Researcher: The target is myohemerythrin from Riftia pachyptila: MSFEVPSPYVWDDSFRVAYDNLDSEHQALFKCIAKCAENRADAAALADLVKVTVDHFADEERMMAKTNFSGLPEHNKIHSEFVAKIKSLSAPLDDATVAFAKQWLVNHIKGIDFKYKGNL

The starting binder is a nanobody: EVQLVESGGGLVQPGGSLRLSCAASGFDIFFFSFSWVRQAPGKGLEWIGRIELFGSTNYNPSLQSLVTISRDNSKNTLYLQMNSLRAEDTATYYCARVDGSRDIMEYWGQGTTVTVSS

Predicted complex (target, then binder):
Amino acid sequence: MSFEVPSPYVWDDSFRVAYDNLDSEHQALFKCIAKCAENRADAAALADLVKVTVDHFADEERMMAKTNFSGLPEHNKIHSEFVAKIKSLSAPLDDATVAFAKQWLVNHIKGIDFKYKGNL
Amino acid sequence: EVQLVESGGGLVQPGGSLRLSCAASGFDIFFFSFSWVRQAPGKGLEWIGRIELFGSTNYNPSLQSLVTISRDNSKNTLYLQMNSLRAEDTATYYCARVDGSRDIMEYWGQGTTVTVSS
């Protein structure tokens, strides 16, 4: 299911999962993606996106593992597919890649992450 | 539970066209890549092609002029369009969800059979 991508591309309360560390990391991801979108040739911005993504997924999965959240195995596969994709990218980024990254984070938070609200 | 169900197979004349569907349930196809494979009677599996997260496709070079893989995320469905069908295209056709970290097809449908005969 595809959720509406905000314009401007900025985190708002509709994305809140209500864990302070995860909400902060989601906000940082919105900023990383926006920076890549505005600076298509910036390889350092792309590298930052990869690092922040990997670190966020590790933190999120750690919390799911600690509570034995039953959705963790499938959630991990979704994370792994995206990490593999963004690690394969090279600057400059084309329009299609930027649009995909924007849509991916929105769909992931609202369609997947919301399943763990109140359960971690 | 993760399920893939292929449909659209049947009898078709040589030179004809057919579109196969792969309906997914229990997960959102948006987040995954998929492959189509086929197995002709008495033969091994033959890879047809793959569609990636963003919709880029890679095909078996021997088939690429005959097939097109697409996805419709709103219907949670993958498609395989086949054109200019020949008797050697008679096979059972499967779609599979790719596990990109292990480079394997981890969930398969039960297949749909295409028979190309006059």

Where do they meet?

Modeller: Mostly on target helices between E74 and I112, numbering each chain sequentially rather than by an antibody scheme. Binder F30, F31, F32, L53 and F54 cover a patch that includes target I78, F100 and W104. Binder R97 and E106 form salt bridges with target E74 and K77 respectively. Every structure and binding outcome here comes from computation, not measurement.

Researcher: Take G100V with R102S, in CDR3. Binder G100 hydrogen-bonds to target E81 through its backbone, and R102 has no stable contact. What does the pair do to binding?

Modeller: It enhances predicted binding, so this mutant becomes the parent sequence. V100 keeps the backbone bond and rests against target S80, E81 and A84, while binder S102 makes no lasting contact. Valine probably covers helix surface that glycine leaves bare, though either mutation could contribute.

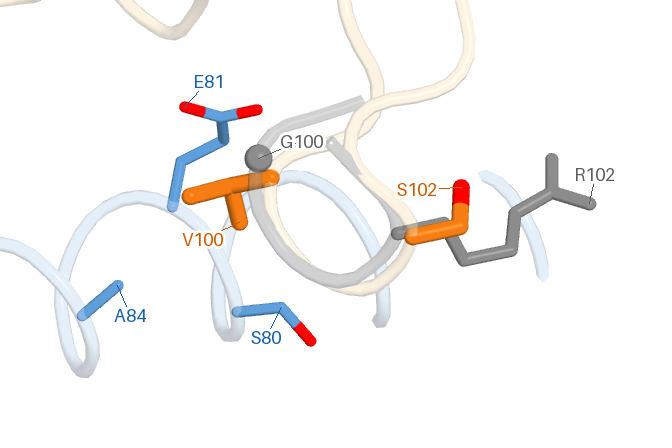
G100V and R102S with target S80, E81 and A84, showing old side chains in gray, new ones in orange and target residues in blue. Throughout, dashed lines are the polar contacts of just the one model drawn; the text goes by what most predictions agree on, which may be fewer bonds.

Researcher: Now F31Y with V100G. Binder F31, in CDR1, lies against target I78, W104, N107, H108 and I112, and the valine has the contacts just described. Is affinity gained or lost?

Modeller: The mutant is predicted to lose affinity, so the parent sequence stays. Y31 retains the ring's contacts and adds hydrogen bonds to the backbone of target N107 and H108. Binder G100 keeps only its backbone bond, and the missing valine packing is the likely cost.

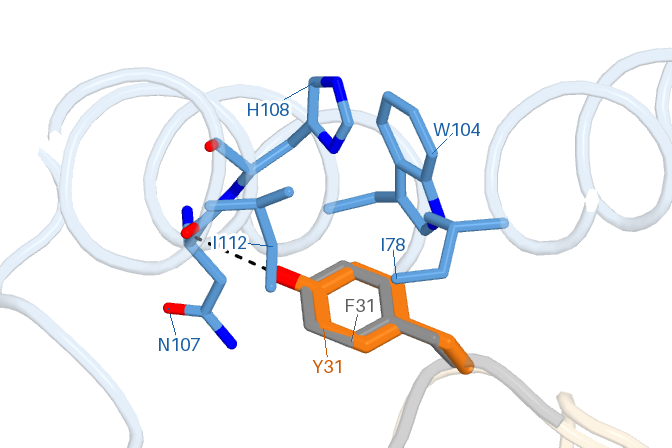
F31Y with target I78, W104, N107, H108 and I112.

Researcher: Pair F31Y with V100T, replacing that same ring by target W104 and the valine by target E81. How does binding fare?

Modeller: It comes through about intact in the prediction, and the parent sequence stands. Tyrosine makes the same backbone bonds. Threonine gives up valine's packing but adds a hydrogen bond to target E81, which may compensate in a way glycine cannot.

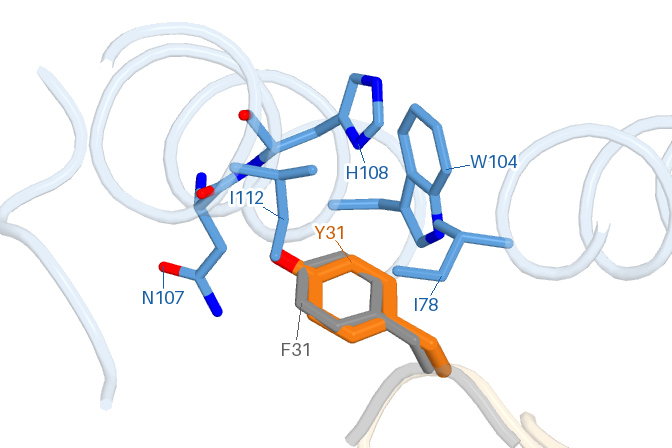
F31Y in this mutant, beside target I78, W104, N107, H108 and I112.

Researcher: Give me a call on S56G in CDR2 with I104T in CDR3. Binder S56 grazes target K85, and binder I104 has no regular partner. Keep, cut or indifferent?

Modeller: Keep; computed binding improves, and both join the parent sequence. Neither new residue holds a target contact. Binder V100 loses its backbone bond to target E81, and binder R97 sits near the like charge of target K77. These contacts don't explain the gain.

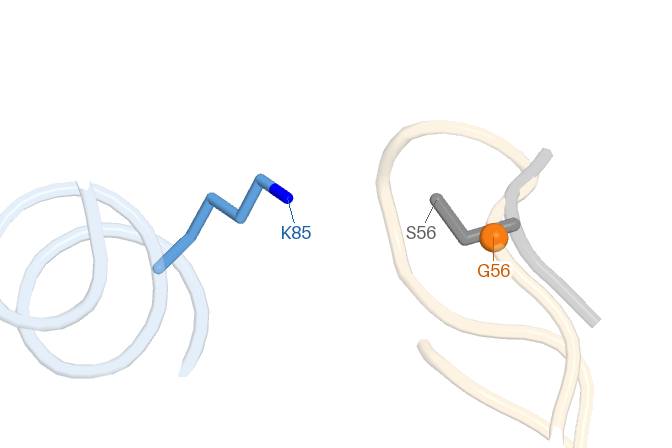
S56G with target K85.

Researcher: Consider E52D in CDR2 with V100G. Binder E52 has no persistent contact, while V100 now leans on target S80 and E81. Would you keep this mutant or drop it?

Modeller: Drop it; predicted binding suffers slightly. D52 gains a salt bridge to target K85, and binder G100 makes a backbone bond to target E81. However, the valine packing disappears, as do the hydrogen bond from binder S33 and the packing of binder L53 on that glutamate. The bridge may only partly repay those losses.

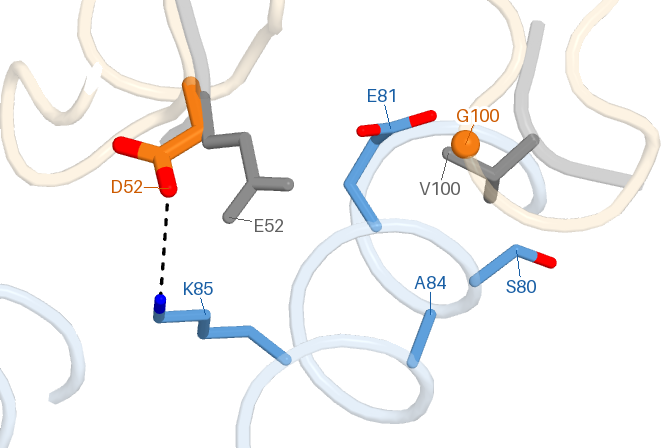
V100G and E52D with target S80, E81, A84 and K85.

Researcher: V100K with E106Q changes the valine on target S80 and E81, and the CDR3 glutamate paired with target K77. Where does it land relative to the parent sequence?

Modeller: Far below it in predicted binding, with no reliable placement on the target, so neither mutation stays. Glutamine lacks the charge for a salt bridge, and lysine is much longer than valine. Either could matter, but there are no trustworthy contacts to judge by.

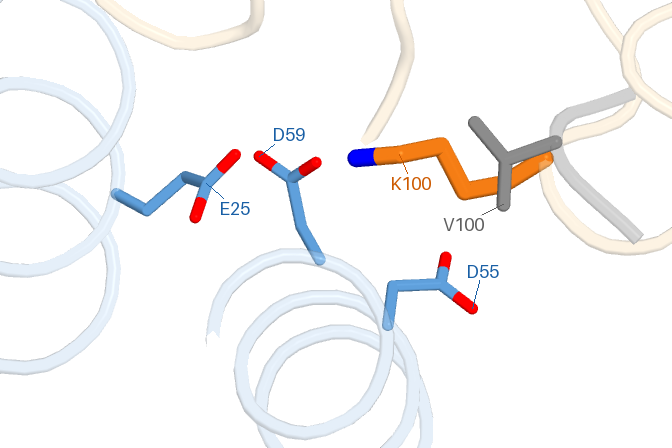
V100K, with the parent binder overlaid on the mutant's pose and target E25, D55 and D59 drawn.

Researcher: Explain what E106D alone does, changing that same partner of target K77.

Modeller: It enhances modelled binding and enters the parent sequence. D106 preserves the salt bridge, and binder D99 now also packs against and pairs with target K77. The shorter acid plausibly lets both carboxylates gather around the lysine. That seems to outweigh D99 nearing the like charge of target E81, and binder S33 losing its hydrogen bond there.

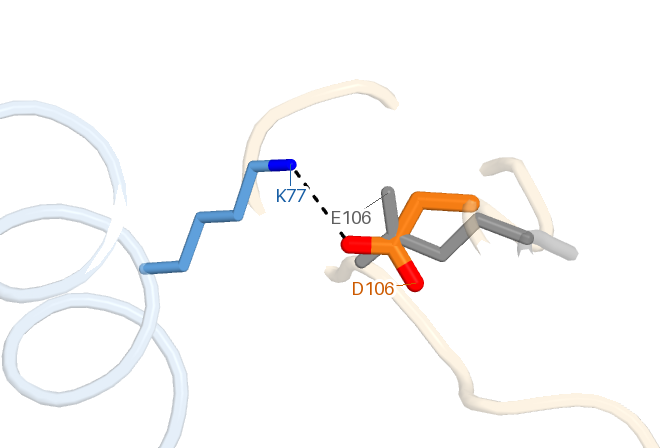
E106D with target K77.

Researcher: Next, F54W with V100R. Binder F54, in CDR2, contacts target K85 and F100. Binder V100 touches target S80 and E81 and has its backbone bond again. Does affinity rise or fall?

Modeller: Predicted affinity falls, so neither is carried forward. W54 additionally reaches target F82, and binder R100 forms a salt bridge with target E81. But binder F32 comes off that glutamate, and binder L53 off target K85. The larger side chains may displace their neighbours, though I can't divide the blame.

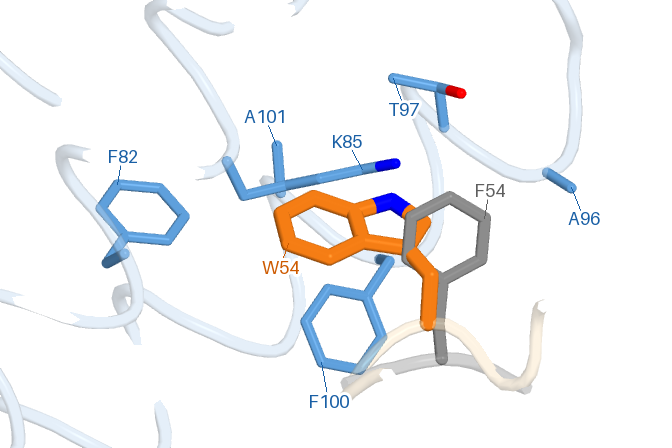
F54W with target F82, K85, A96, T97, F100 and A101.

Researcher: What about S33N in CDR1 with S101T in CDR3? Binder S33 only brushes target E81, and binder S101 skims target N76, K77 and S80. How does binding fare?

Modeller: It weakens greatly in the prediction, and both serines stay. N33 still just reaches target E81, and binder T101 only target S80. Binder V100 gains packing on target A84, but binder D99 loses its hold on target K77, and binder L53 leaves target E81. Extra bulk at either site may shift the loops.

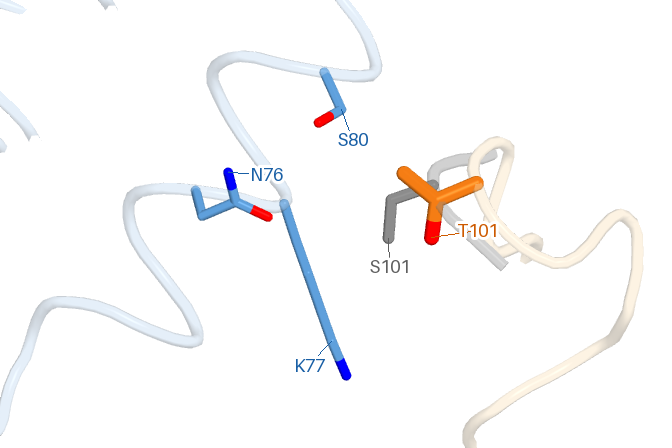
S101T with target N76, K77 and S80.

Researcher: Your call on F31V with F32V? In CDR1, F31 occupies the patch around target W104, while binder F32 lies across target K77, I78 and E81.

Modeller: Cut; computed binding worsens sharply, and no dependable pose emerges. Valine is hydrophobic too, but probably too small to span what these rings cover. The pair doesn't reveal which ring matters more.

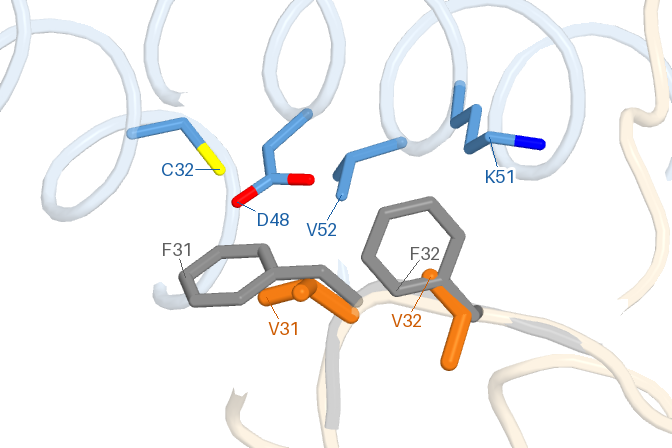
F31V and F32V, with the parent binder overlaid on the mutant's pose and target C32, D48, K51 and V52 drawn.

Researcher: V100T with M105L changes the valine on target S80 and E81, plus a CDR3 methionine without a steady contact. Keep or drop?

Modeller: Either way; predicted binding hardly shifts, so the parent sequence remains. Threonine again trades packing for a hydrogen bond to target E81, apparently a fair exchange. Binder L105 finds no partner, and binder L53 loses its packing on target E81 and K85 without evident net cost.

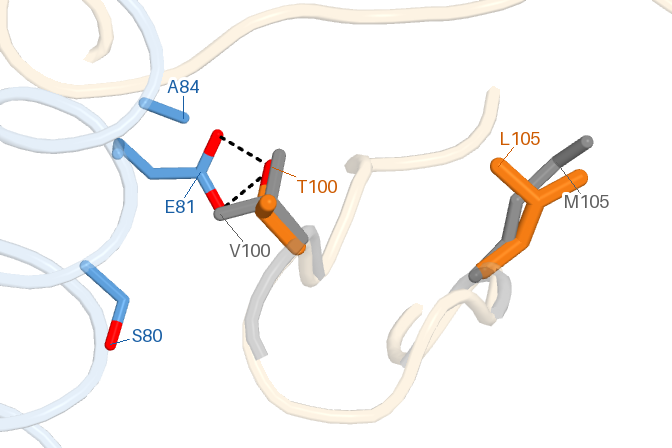
V100T and M105L with target S80, E81 and A84.

Researcher: S33H alone replaces the serine that lightly touches target E81. Where does that mutant land?

Modeller: Far below the parent sequence in the prediction, so serine stays. The pose is too uncertain to read contacts from. Together with the asparagine mutant, this suggests that binder position 33 has little room for a larger side chain.

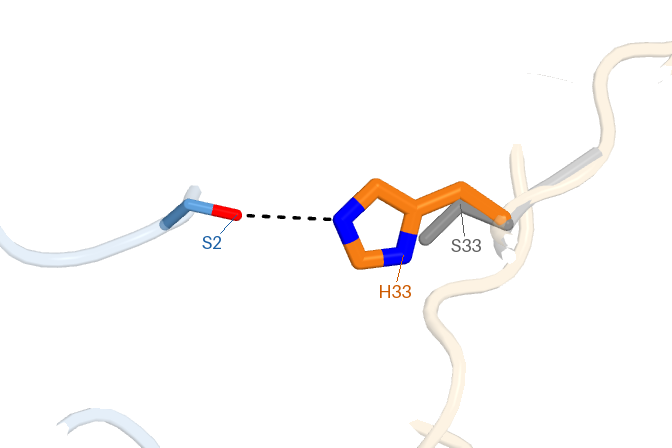
S33H, with the parent binder overlaid on the mutant's pose and target S2 drawn.

Researcher: Take F54L with R97N. Binder F54 sits on target K85 and F100. Binder R97, in CDR3, pairs with target E74 but is near target K77. What happens to binding?

Modeller: Predicted binding is severely impaired, with no credible pose, and the parent sequence stands. Asparagine removes a possible repulsion but cannot form the salt bridge, and leucine lacks the aromatic face. Either loss, or both, could be responsible.

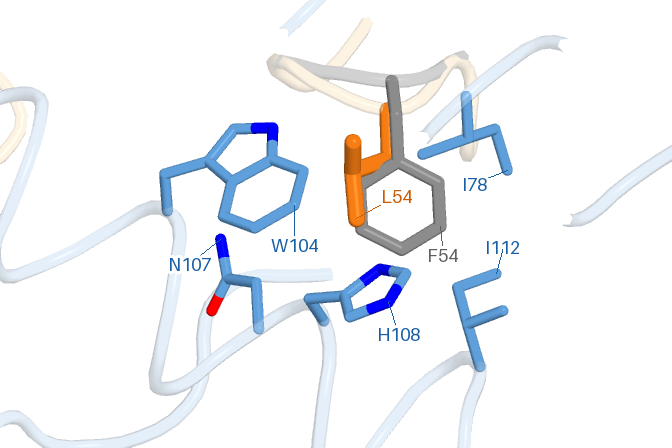
F54L, with the parent binder overlaid on the mutant's pose and target I78, W104, N107, H108 and I112 drawn.

Researcher: Does F31Y by itself, at the ring against target I78, W104, N107, H108 and I112, gain or lose affinity?

Modeller: Neither, as predicted, so F31 stays. Tyrosine keeps the packing and again bonds to the backbone of target N107 and H108. Binder V100 picks up target A84, while binder L53 releases target K85. The new hydrogen bonds may merely repay the cost of stripping water from the hydroxyl. This also points to V100G as the liability in their earlier pairing.

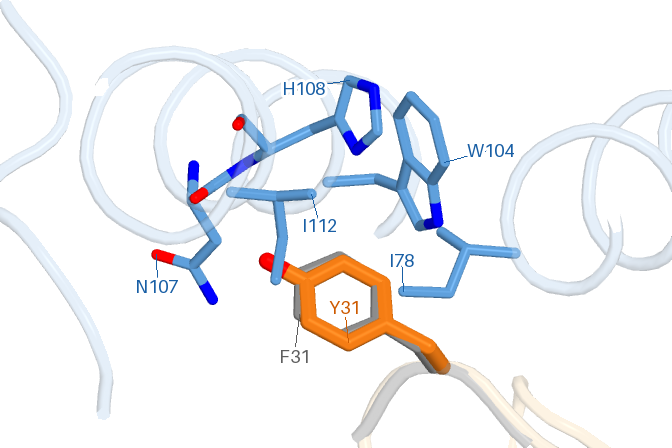
F31Y alone, with target I78, W104, N107, H108 and I112.

Researcher: Which design is best overall?

Modeller: The one carrying S56G, G100V, R102S, I104T and E106D. Its predicted binding is far better than the starting design's, and its interface is modelled with confidence: EVQLVESGGGLVQPGGSLRLSCAASGFDIFFFSFSWVRQAPGKGLEWIGRIELFGGTNYNPSLQSLVTISRDNSKNTLYLQMNSLRAEDTATYYCARVDVSSDTMDYWGQGTTVTVSS

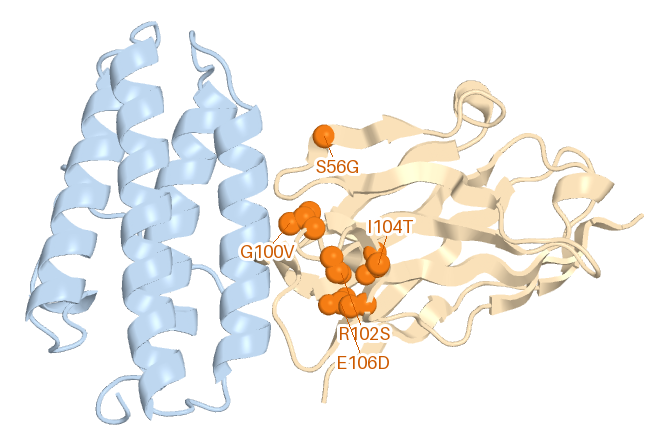
The whole final complex, with the target pale blue, the binder pale orange and side chains that differ from the start as orange spheres.

Researcher: What does this target want from a binder?

Modeller: The predictions favor a largely aromatic core, with binder F30, F31, F32, L53 and F54 spread over target I78, F100, W104 and their neighbours. Tyrosine serves about equally at binder position 31. Binder F30 and L53 are never varied, nor is D28, which bonds to the backbone of target M1, so their roles rest on contacts alone.

Beside that core, the predictions favor complementary charges: binder R97 for target E74, and binder aspartates at 99 and 106 for target K77. E106D is the only gain traceable to a single mutation. Binder position 100 suits a compact branched side chain, valine or threonine, against target E81, and binder position 33 does best as a small serine.

They argue against more bulk at binder 33 and, on the evidence of paired mutations, against glycine or long basic residues at 100, shrinking the aromatic rings, or neutralizing 97 or 106. An added hydrogen bond or salt bridge does not by itself assure better predicted binding, especially when existing packing is lost.